An arginine stands near the start of a helix, just beyond a short loop, at the center of this site on a rhodanese-like domain-containing protein from a Candidatus Competibacteraceae bacterium. The binder is an antibody Fv, with heavy and light chains each numbered sequentially. Every structure is modelled, and every gain, loss or tie is a computed estimate rather than a measurement.

Target: MSLRKIAIAVGLLLTAVAGAEPVQDIDNTQLQDLIAAGVPVIDVRTAGEWQQTGIIAGSHLMTFFDEQGKYDAQGWLQALQRIAQPDQPVALICATGGRTKAIGQFLNTQVGYQQVYNVGEGIYAWMKAGHEVVPVE

Starting design: VH: EVQLVESGGGLVQPGGSLRLSCAASGYPLFFDYLHWVRQAPGKGLEWVGMISPSSGFTRFNPNFKDRFTISADTSKNTAYLQMNSLRAEDTAVYYCATDRDGGYGLDYWGQGTLVTVSS VL: DIQMTQSPSSLSASVGDRVTITCKSSQSVIHPVLGLNLLAWYQQKPGKAPKLLIYWADELESGVPSRFSGSGSGTDFTLTISSLQPEDFATYYCQQSNSDPLTFGQGTKVEIK

Predicted structure:
């Protein structure tokens, strides 16, 4: 078997063996529990969005897609790895949960994060339920 | 309950201009991406463009970007399509639709407003 | 531009039939980083706006009956209605969002036999 075929087979087996739990969509109560447990919350929105709504206190502000839809996945992952390693849990939040469902699946299936939580209705549901946000300084 | 209501359609001469409105209720447009999609009579769907109301950033189908402008006023929860230099082939029903956070396709649609470009 | 070609253009079917509609893109609709198929399916009835059925090729939109399913990857996609109901007679569109401009297939009209 060629080295290329062996490398492909080994890569697929390692991905399957490292198989992470599916991305979990969570509600506000579950998010509060994760925050209380010290799970980092990554806010993937743009700076303009943070300025307009505020943020959940203690969130890590890490834009994935800019206003034009551009991204730097490697730079973003390097920043994430300083906050949470693939064997550590991470919660993702955006405006209404769409961007973070897609980013969460990327982290889970291609990068190998084992416990990825998606805030399924985003910051919108958090604010609509009357939960606190703080300004960005 | 999320509702999108388009208005401003009607009969217009070739070379004329028209501004369409998409008024949203039950949901702040600030949290969404807002798209315009048109459908000529008896034809399929054609994407016109979109706006991010939170940033004001727009993306266009190249066929329209020199004649059409998309804007939003988040204080009125309304998006606009400004159409200039209208041609007969611009005759269509114009829909606005939301793309929740850019991840789920176009999940809420208005009922459309008809634009007829005829001499 | 990514061209989206649906097949067939129209079909006739009876209530209870299994219906399949195919959609082929001229280029891959897989997001190069996210690995998701950025393909959606819509239903449109005469005089009405389109309704989202399926996103990411195989994810069922909330409130859509389980008789609808999507499959495929890359360039080849299928919408299946496992047991056609009277309310399913409509035109169906696929749509890609991997590359601007967003493009739709030409539509498949499902008519009562």
């Amino acid at each position: 078997m060629s080295l290329r075929k062996i490398a492909i087979a080994v890569g697929l087996l390692l991905t399957a063996v490292a198989g992470a739990e599916p991305v979990q969509d969570i509600d506000n109560t579950q998010l509060q529990d994760l925050i209380a447990a010290g799970v980092p919350v990554i806010d993937v929105r743009t700076a303009g969005e943070w300025q307009q709504t505020g943020i959940i206190a203690g969130s890590h502000l890490m834009t994935f897609f800019d206003e034009q839809g551009k991204y730097d996945a490697q730079g973003w992952l390097q920043a994430l790895q300083r906050i949470a390693q693939p064997d550590q849990p991470v919660a993702l939040i955006c405006a209404t949960g769409g961007r973070t469902k897609a980013i969460g699946q990327f982290l889970n299936t291609q990068v190998g994060y084992q416990q990825v939580y998606n805030v399924g209705e985003g910051i919108y549901a958090w604010m609509k339920a009357g939960h606190e946000v703080v300004p960005v300084e | 309950e999320v509702q999108l209501v388009e208005s401003g359609g009607g009969l217009v001469q070739p070379g004329g201009s028209l501004r369409l409105s998409c008024a949203a209720s039950g949901y702040p447009l600030f949290f969404d991406y807002l798209h315009w999609v048109r459908q000529a009579p008896g034809k399929g769907l054609e994407w016109v463009g979109m706006i991010s109301p939170s940033s004001g950033f727009t993306r266009f189908n190249p066929n329209f970007k020199d004649r059409f402008t998309i804007s939003a006023d988040t204080s009125k929860n309304t998006a606009y399509l400004q159409m200039n230099s209208l041609r007969a082939e611009d005759t269509a029903v114009y829909y606005c639709a939301t793309d929740r956070d850019g991840g789920y396709g176009l999940d809420y649609w208005g009922q459309g407003t008809l634009v007829t470009v005829s001499s | 531009d990514i061209q989206m070609t649906q097949s067939p253009s129209s079909l006739s079917a009876s209530v209870g039939d299994r219906v399949t509609i195919t959609c082929k893109s001229s280029q891959s609709v897989i997001h190069p980083v996210l690995g998701l198929n950025l393909l959606a399916w819509y239903q449109q009835k005469p005089g009405k706006a389109p309704k989202l059925l399926i996103y990411w090729a195989d994810e069922l939109e909330s409130g859509v009956p389980s008789r609808f399913s999507g499959s495929g990857s890359g360039t080849d996609f299928t919408l299946t209605i496992s047991s056609l109901q009277p309310e399913d007679f409509a035109t169906y569109y696929c749509q890609q969002s991997n590359s601007d401009p967003l493009t739709f297939g030409q539509g498949t009209k499902v008519e009562i036999k």

The heavy chain begins against that arginine, target R99, and the loop at A95–G97, while the light chain lies along the target helix from K101 to F106. Each step tests a substitution against the reference, the best design so far.

## Step 1: heavy 57

What does heavy F57L do in CDR-H2? It makes a poorer predicted binder and is dropped. Both side chains rest against target E67 and Q68, so the contacts alone do not explain the loss.

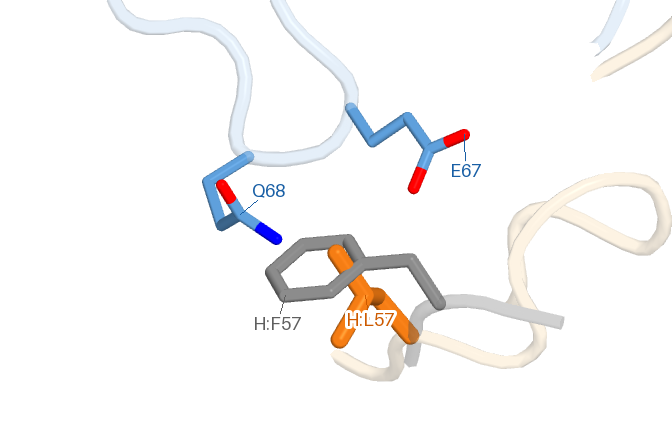
Heavy F57L beside target E67 and Q68, with the old side chain gray, the new one orange and target residues blue. Throughout, dashed lines are the polar contacts of just the one model drawn; the discussion ignores those that don't recur across predictions.

## Step 2: heavy 101

How does heavy D101G, in CDR-H3, fare? The design is more likely to bind, by the model, and becomes the reference. Aspartate forms a salt bridge with target R99 and hydrogen bonds to the backbone from A95 to G98, whereas glycine only grazes G98 and R99.

Its neighbors take over: heavy D32 now hydrogen-bonds to target T96, and heavy R100 to the backbone of T96 and G120. Glycine may let the loop settle differently while sparing the cost of burying a charge.

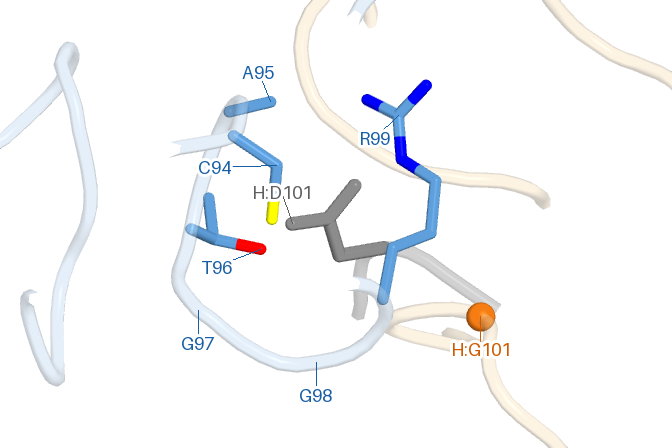
Heavy D101G beside target C94 through R99.

## Step 3: light 36

What follows from light L36A in CDR-L1? The predicted effect is negative, so leucine stays. It lies against A102 and Q105 on the target helix, while alanine makes no lasting contact, probably because it is too short.

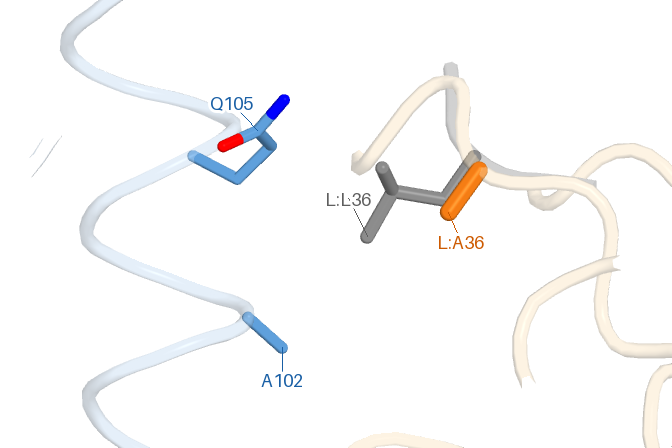
Light L36A beside target A102 and Q105.

## Step 4: light 31

Does light H31M, in the same loop, matter? It is expected to help and joins the reference. Histidine touches target Y71, and methionine reaches F65 as well. Light P32 gains a backbone hydrogen bond to Y71, and light L34 adds contacts with F64 and Y71, although light V33 leaves Y71. A flexible, nonpolar side chain seems to seat the loop better on this aromatic patch.

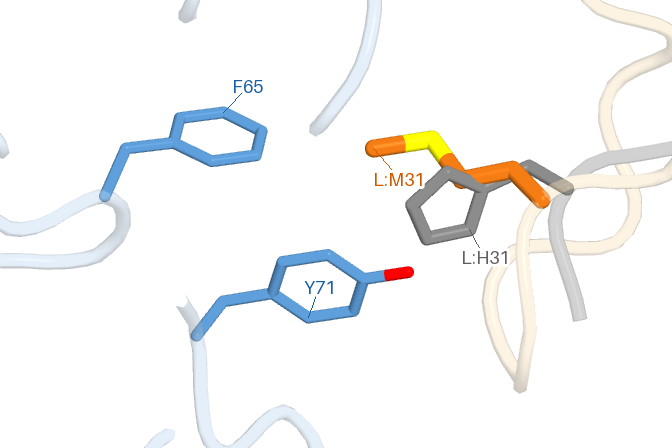
Light H31M beside target F65 and Y71.

## Step 5: light 34

What happens with light L34R in CDR-L1? The result is a far poorer predicted binder and is discarded. Leucine nestles among target F64, Y71 and F106. With arginine the antibody adopts another pose, in which this residue meets T53 and M127 and hydrogen-bonds to the backbone of Q52. The aromatic patch probably accommodates a charge poorly.

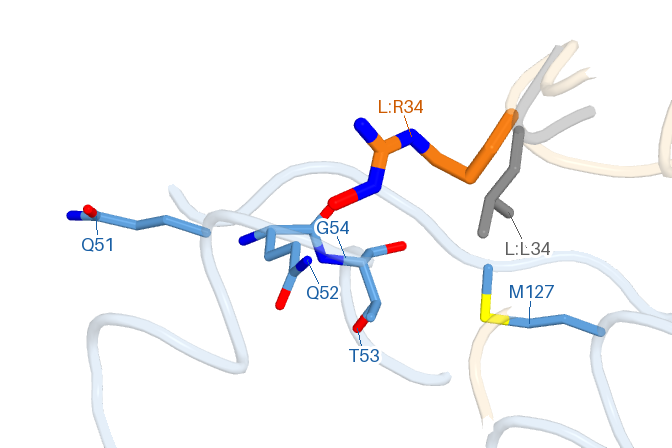
Light L34R with target Q51–G54 and M127, the old binder overlaid on the new pose.

## Step 6: heavy 100

How does CDR-H3 respond to heavy R100P? The predicted effect is neutral, and arginine stays. Its backbone hydrogen bond with target R99 disappears, and proline only brushes T96, G98 and R99. Heavy D32 loses a salt bridge to R99, while heavy F30 gains contact with T53. These polar links appear dispensable, or their loss is offset.

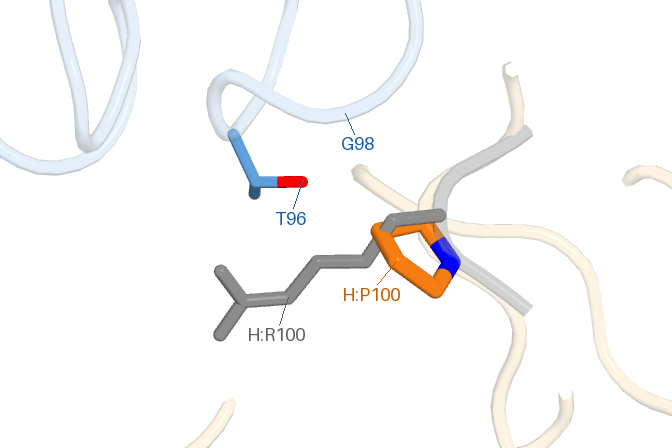
Heavy R100P beside target T96 and G98.

## Step 7: light 33

What comes of light V33I in CDR-L1? Predicted binding is about the same, so valine remains. Both branched side chains contact target A73 and F106, and the extra carbon finds no new partner.

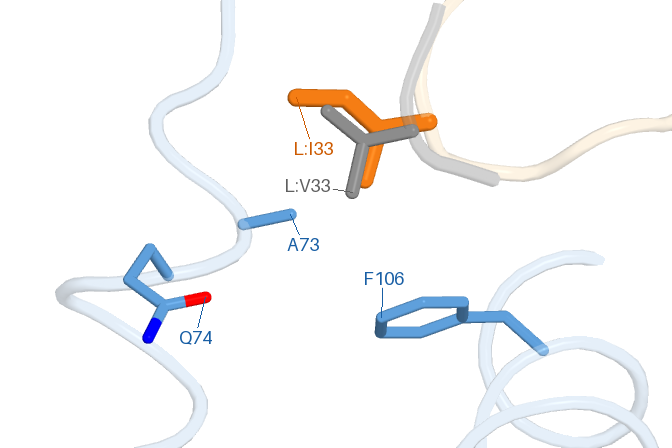
Light V33I beside target A73, Q74 and F106.

## Step 8: heavy 104

What is the effect of heavy Y104E in CDR-H3? It gives a better predicted binder, the new reference. By now tyrosine only skims target G98 and K101, whereas glutamate sits against G98. Nearby R99 and K101 may favor a negative charge, but no salt bridge to the glutamate appears and the one from heavy D32 to R99 is lost, so the cause is uncertain.

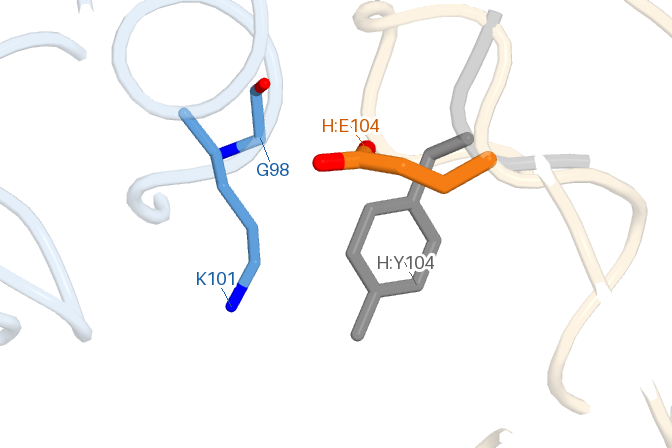
Heavy Y104E beside target G98 and K101.

## Step 9: heavy 30

Does heavy F30H, in CDR-H1, change the outlook? The design is about as likely to bind, by the model, and phenylalanine is kept. It leans on target Q52, which histidine scarcely reaches, suggesting that this contact contributes little.

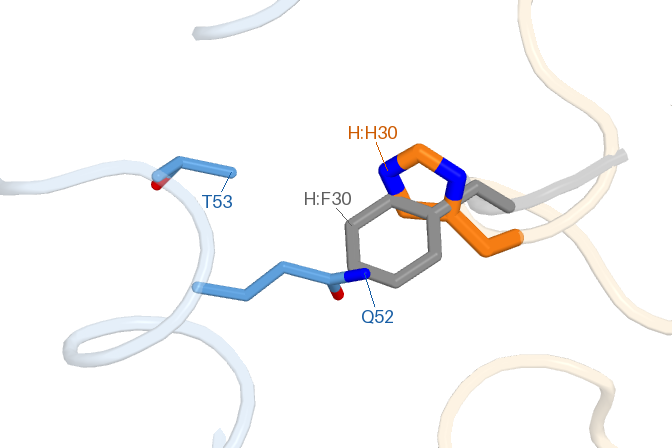
Heavy F30H beside target Q52 and T53.

## Step 10: heavy 55

What about heavy S55N in CDR-H2? It is expected to make little difference and is left out. Both residues touch target E67, and asparagine adds a hydrogen bond to its backbone. That bond may merely replace one with water.

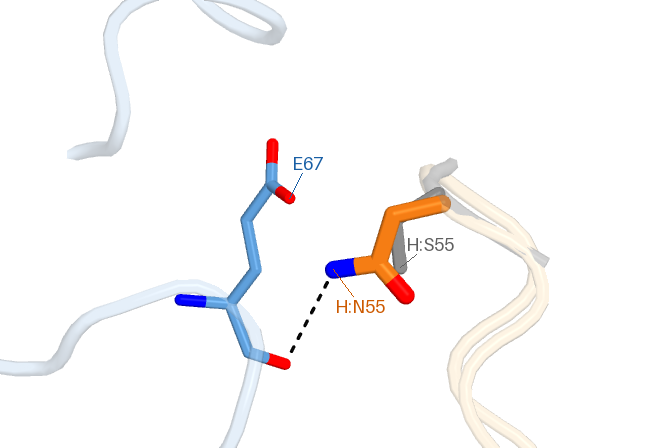
Heavy S55N beside target E67.

## Step 11: heavy 54

How does the neighboring heavy S54T compare? The prediction is essentially unchanged, and so is the reference. Serine hardly meets target E49 and Q52, while threonine presses on Q52. Heavy D32 regains its salt bridge to R99, but heavy F30 loses Q52 and heavy F31 loses T53, so gains and losses may cancel.

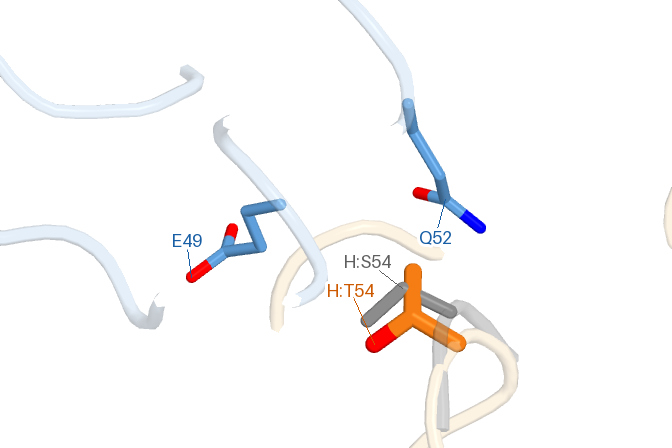
Heavy S54T beside target E49 and Q52.

## Step 12: heavy 31

What does heavy F31M bring to CDR-H1? Its predicted effect is negligible, and it is not adopted. Phenylalanine spans target T53, A95 and Y124, while methionine holds only Y124. The ring's broader reach seems unnecessary.

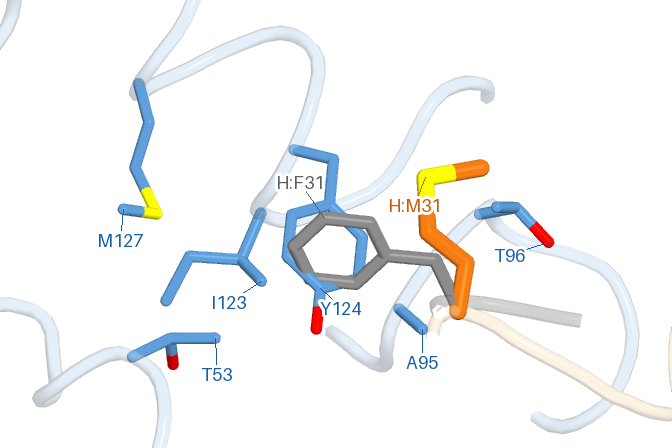
Heavy F31M near target T53, A95 and Y124.

## Step 13: light 33

How does light V33Y fare in CDR-L1? It yields a comparable predicted binder, so valine again stays. Tyrosine keeps valine's contact with target A73 but gives up F106. Together with isoleucine, this suggests a position tolerant of size.

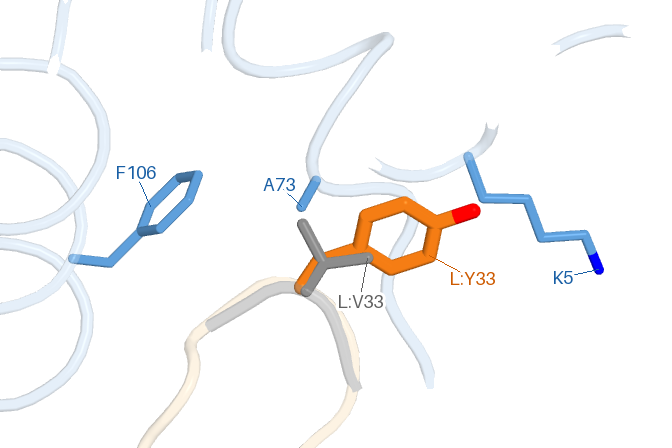
Light V33Y beside target A73 and F106.

## Step 14: heavy 31

What results from heavy F31L in CDR-H1? Predicted binding holds about level, and phenylalanine remains. Leucine keeps target A95 and Y124 and trades T53 for T96, while heavy F30 slips off Q52. All three nonpolar residues tried here reach Y124, which may be the contact that counts.

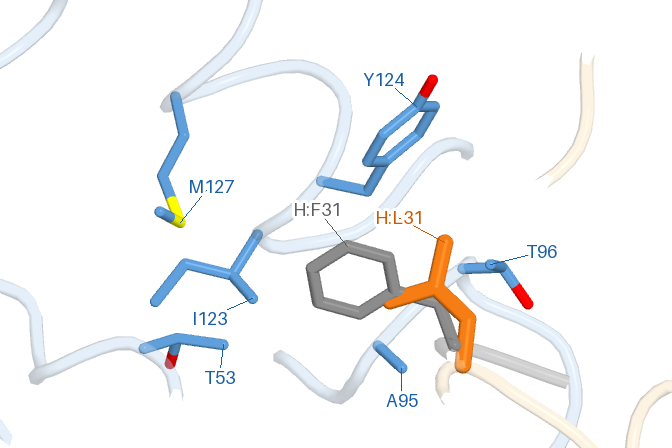
Heavy F31L near target T53, A95, T96 and Y124.

## Step 15: heavy 57

What does heavy F57V do in CDR-H2? It is expected neither to help nor to hurt, and is set aside. Phenylalanine now touches target Q68, and valine touches E67 instead. Leucine's earlier loss, against a different reference, therefore does not establish a need for a ring.

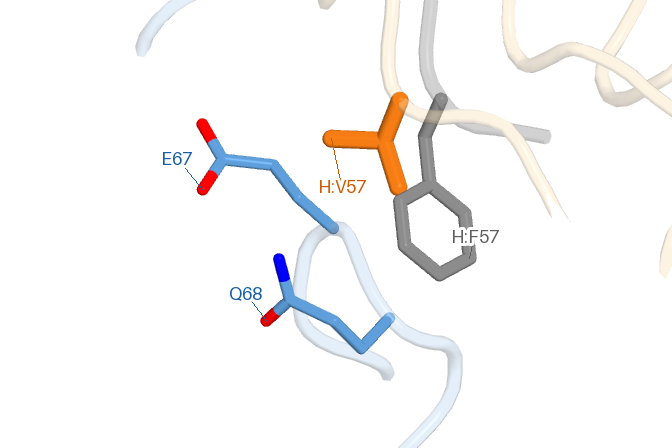
Heavy F57V beside target E67 and Q68.

## Step 16: heavy 33

Does heavy Y33F, in CDR-H1, matter? The predicted effect is about nil, and tyrosine stays. It only grazes target R99, and phenylalanine has no persistent contact, though heavy Y27 picks up Y124. The hydroxyl appears to add little.

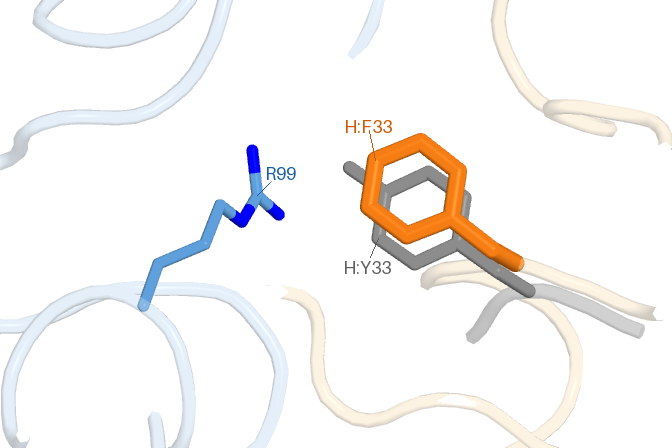
Heavy Y33F near target R99.

## What the predictions favor

The best design carries heavy D101G, heavy Y104E and light H31M. It is a far better predicted binder than the start, with a confidently modelled interface.

Final design: VH: EVQLVESGGGLVQPGGSLRLSCAASGYPLFFDYLHWVRQAPGKGLEWVGMISPSSGFTRFNPNFKDRFTISADTSKNTAYLQMNSLRAEDTAVYYCATDRGGGEGLDYWGQGTLVTVSS VL: DIQMTQSPSSLSASVGDRVTITCKSSQSVIMPVLGLNLLAWYQQKPGKAPKLLIYWADELESGVPSRFSGSGSGTDFTLTISSLQPEDFATYYCQQSNSDPLTFGQGTKVEIK

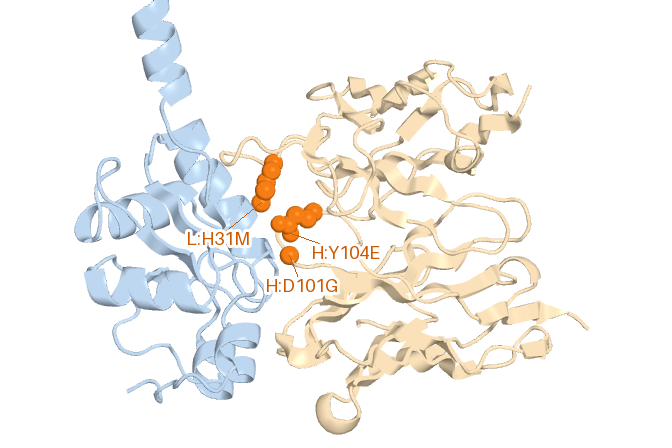
The final complex, with the target pale blue, the binder pale orange and side chains that differ from the start as orange spheres.

On the light chain, the predictions favor nonpolar side chains: methionine at 31 and leucine at 34 against the target's aromatic patch of F64, F65, Y71 and F106, and leucine at 36 against A102 and Q105. Light W56, never varied, also covers that helix.

On the heavy chain, they favor glycine at 101 and glutamate at 104, near target G98 and R99. Heavy 31 accepts several nonpolar side chains against Y124, while heavy 30, 33, 54, 55 and 100 and light 33 tolerate the substitutions tried.

The predictions argue against arginine at light 34 above all, and also against alanine at light 36 and leucine at heavy 57. Nor do they reward polar bonds for their own sake: the heavily bonded aspartate at heavy 101 is better replaced by glycine.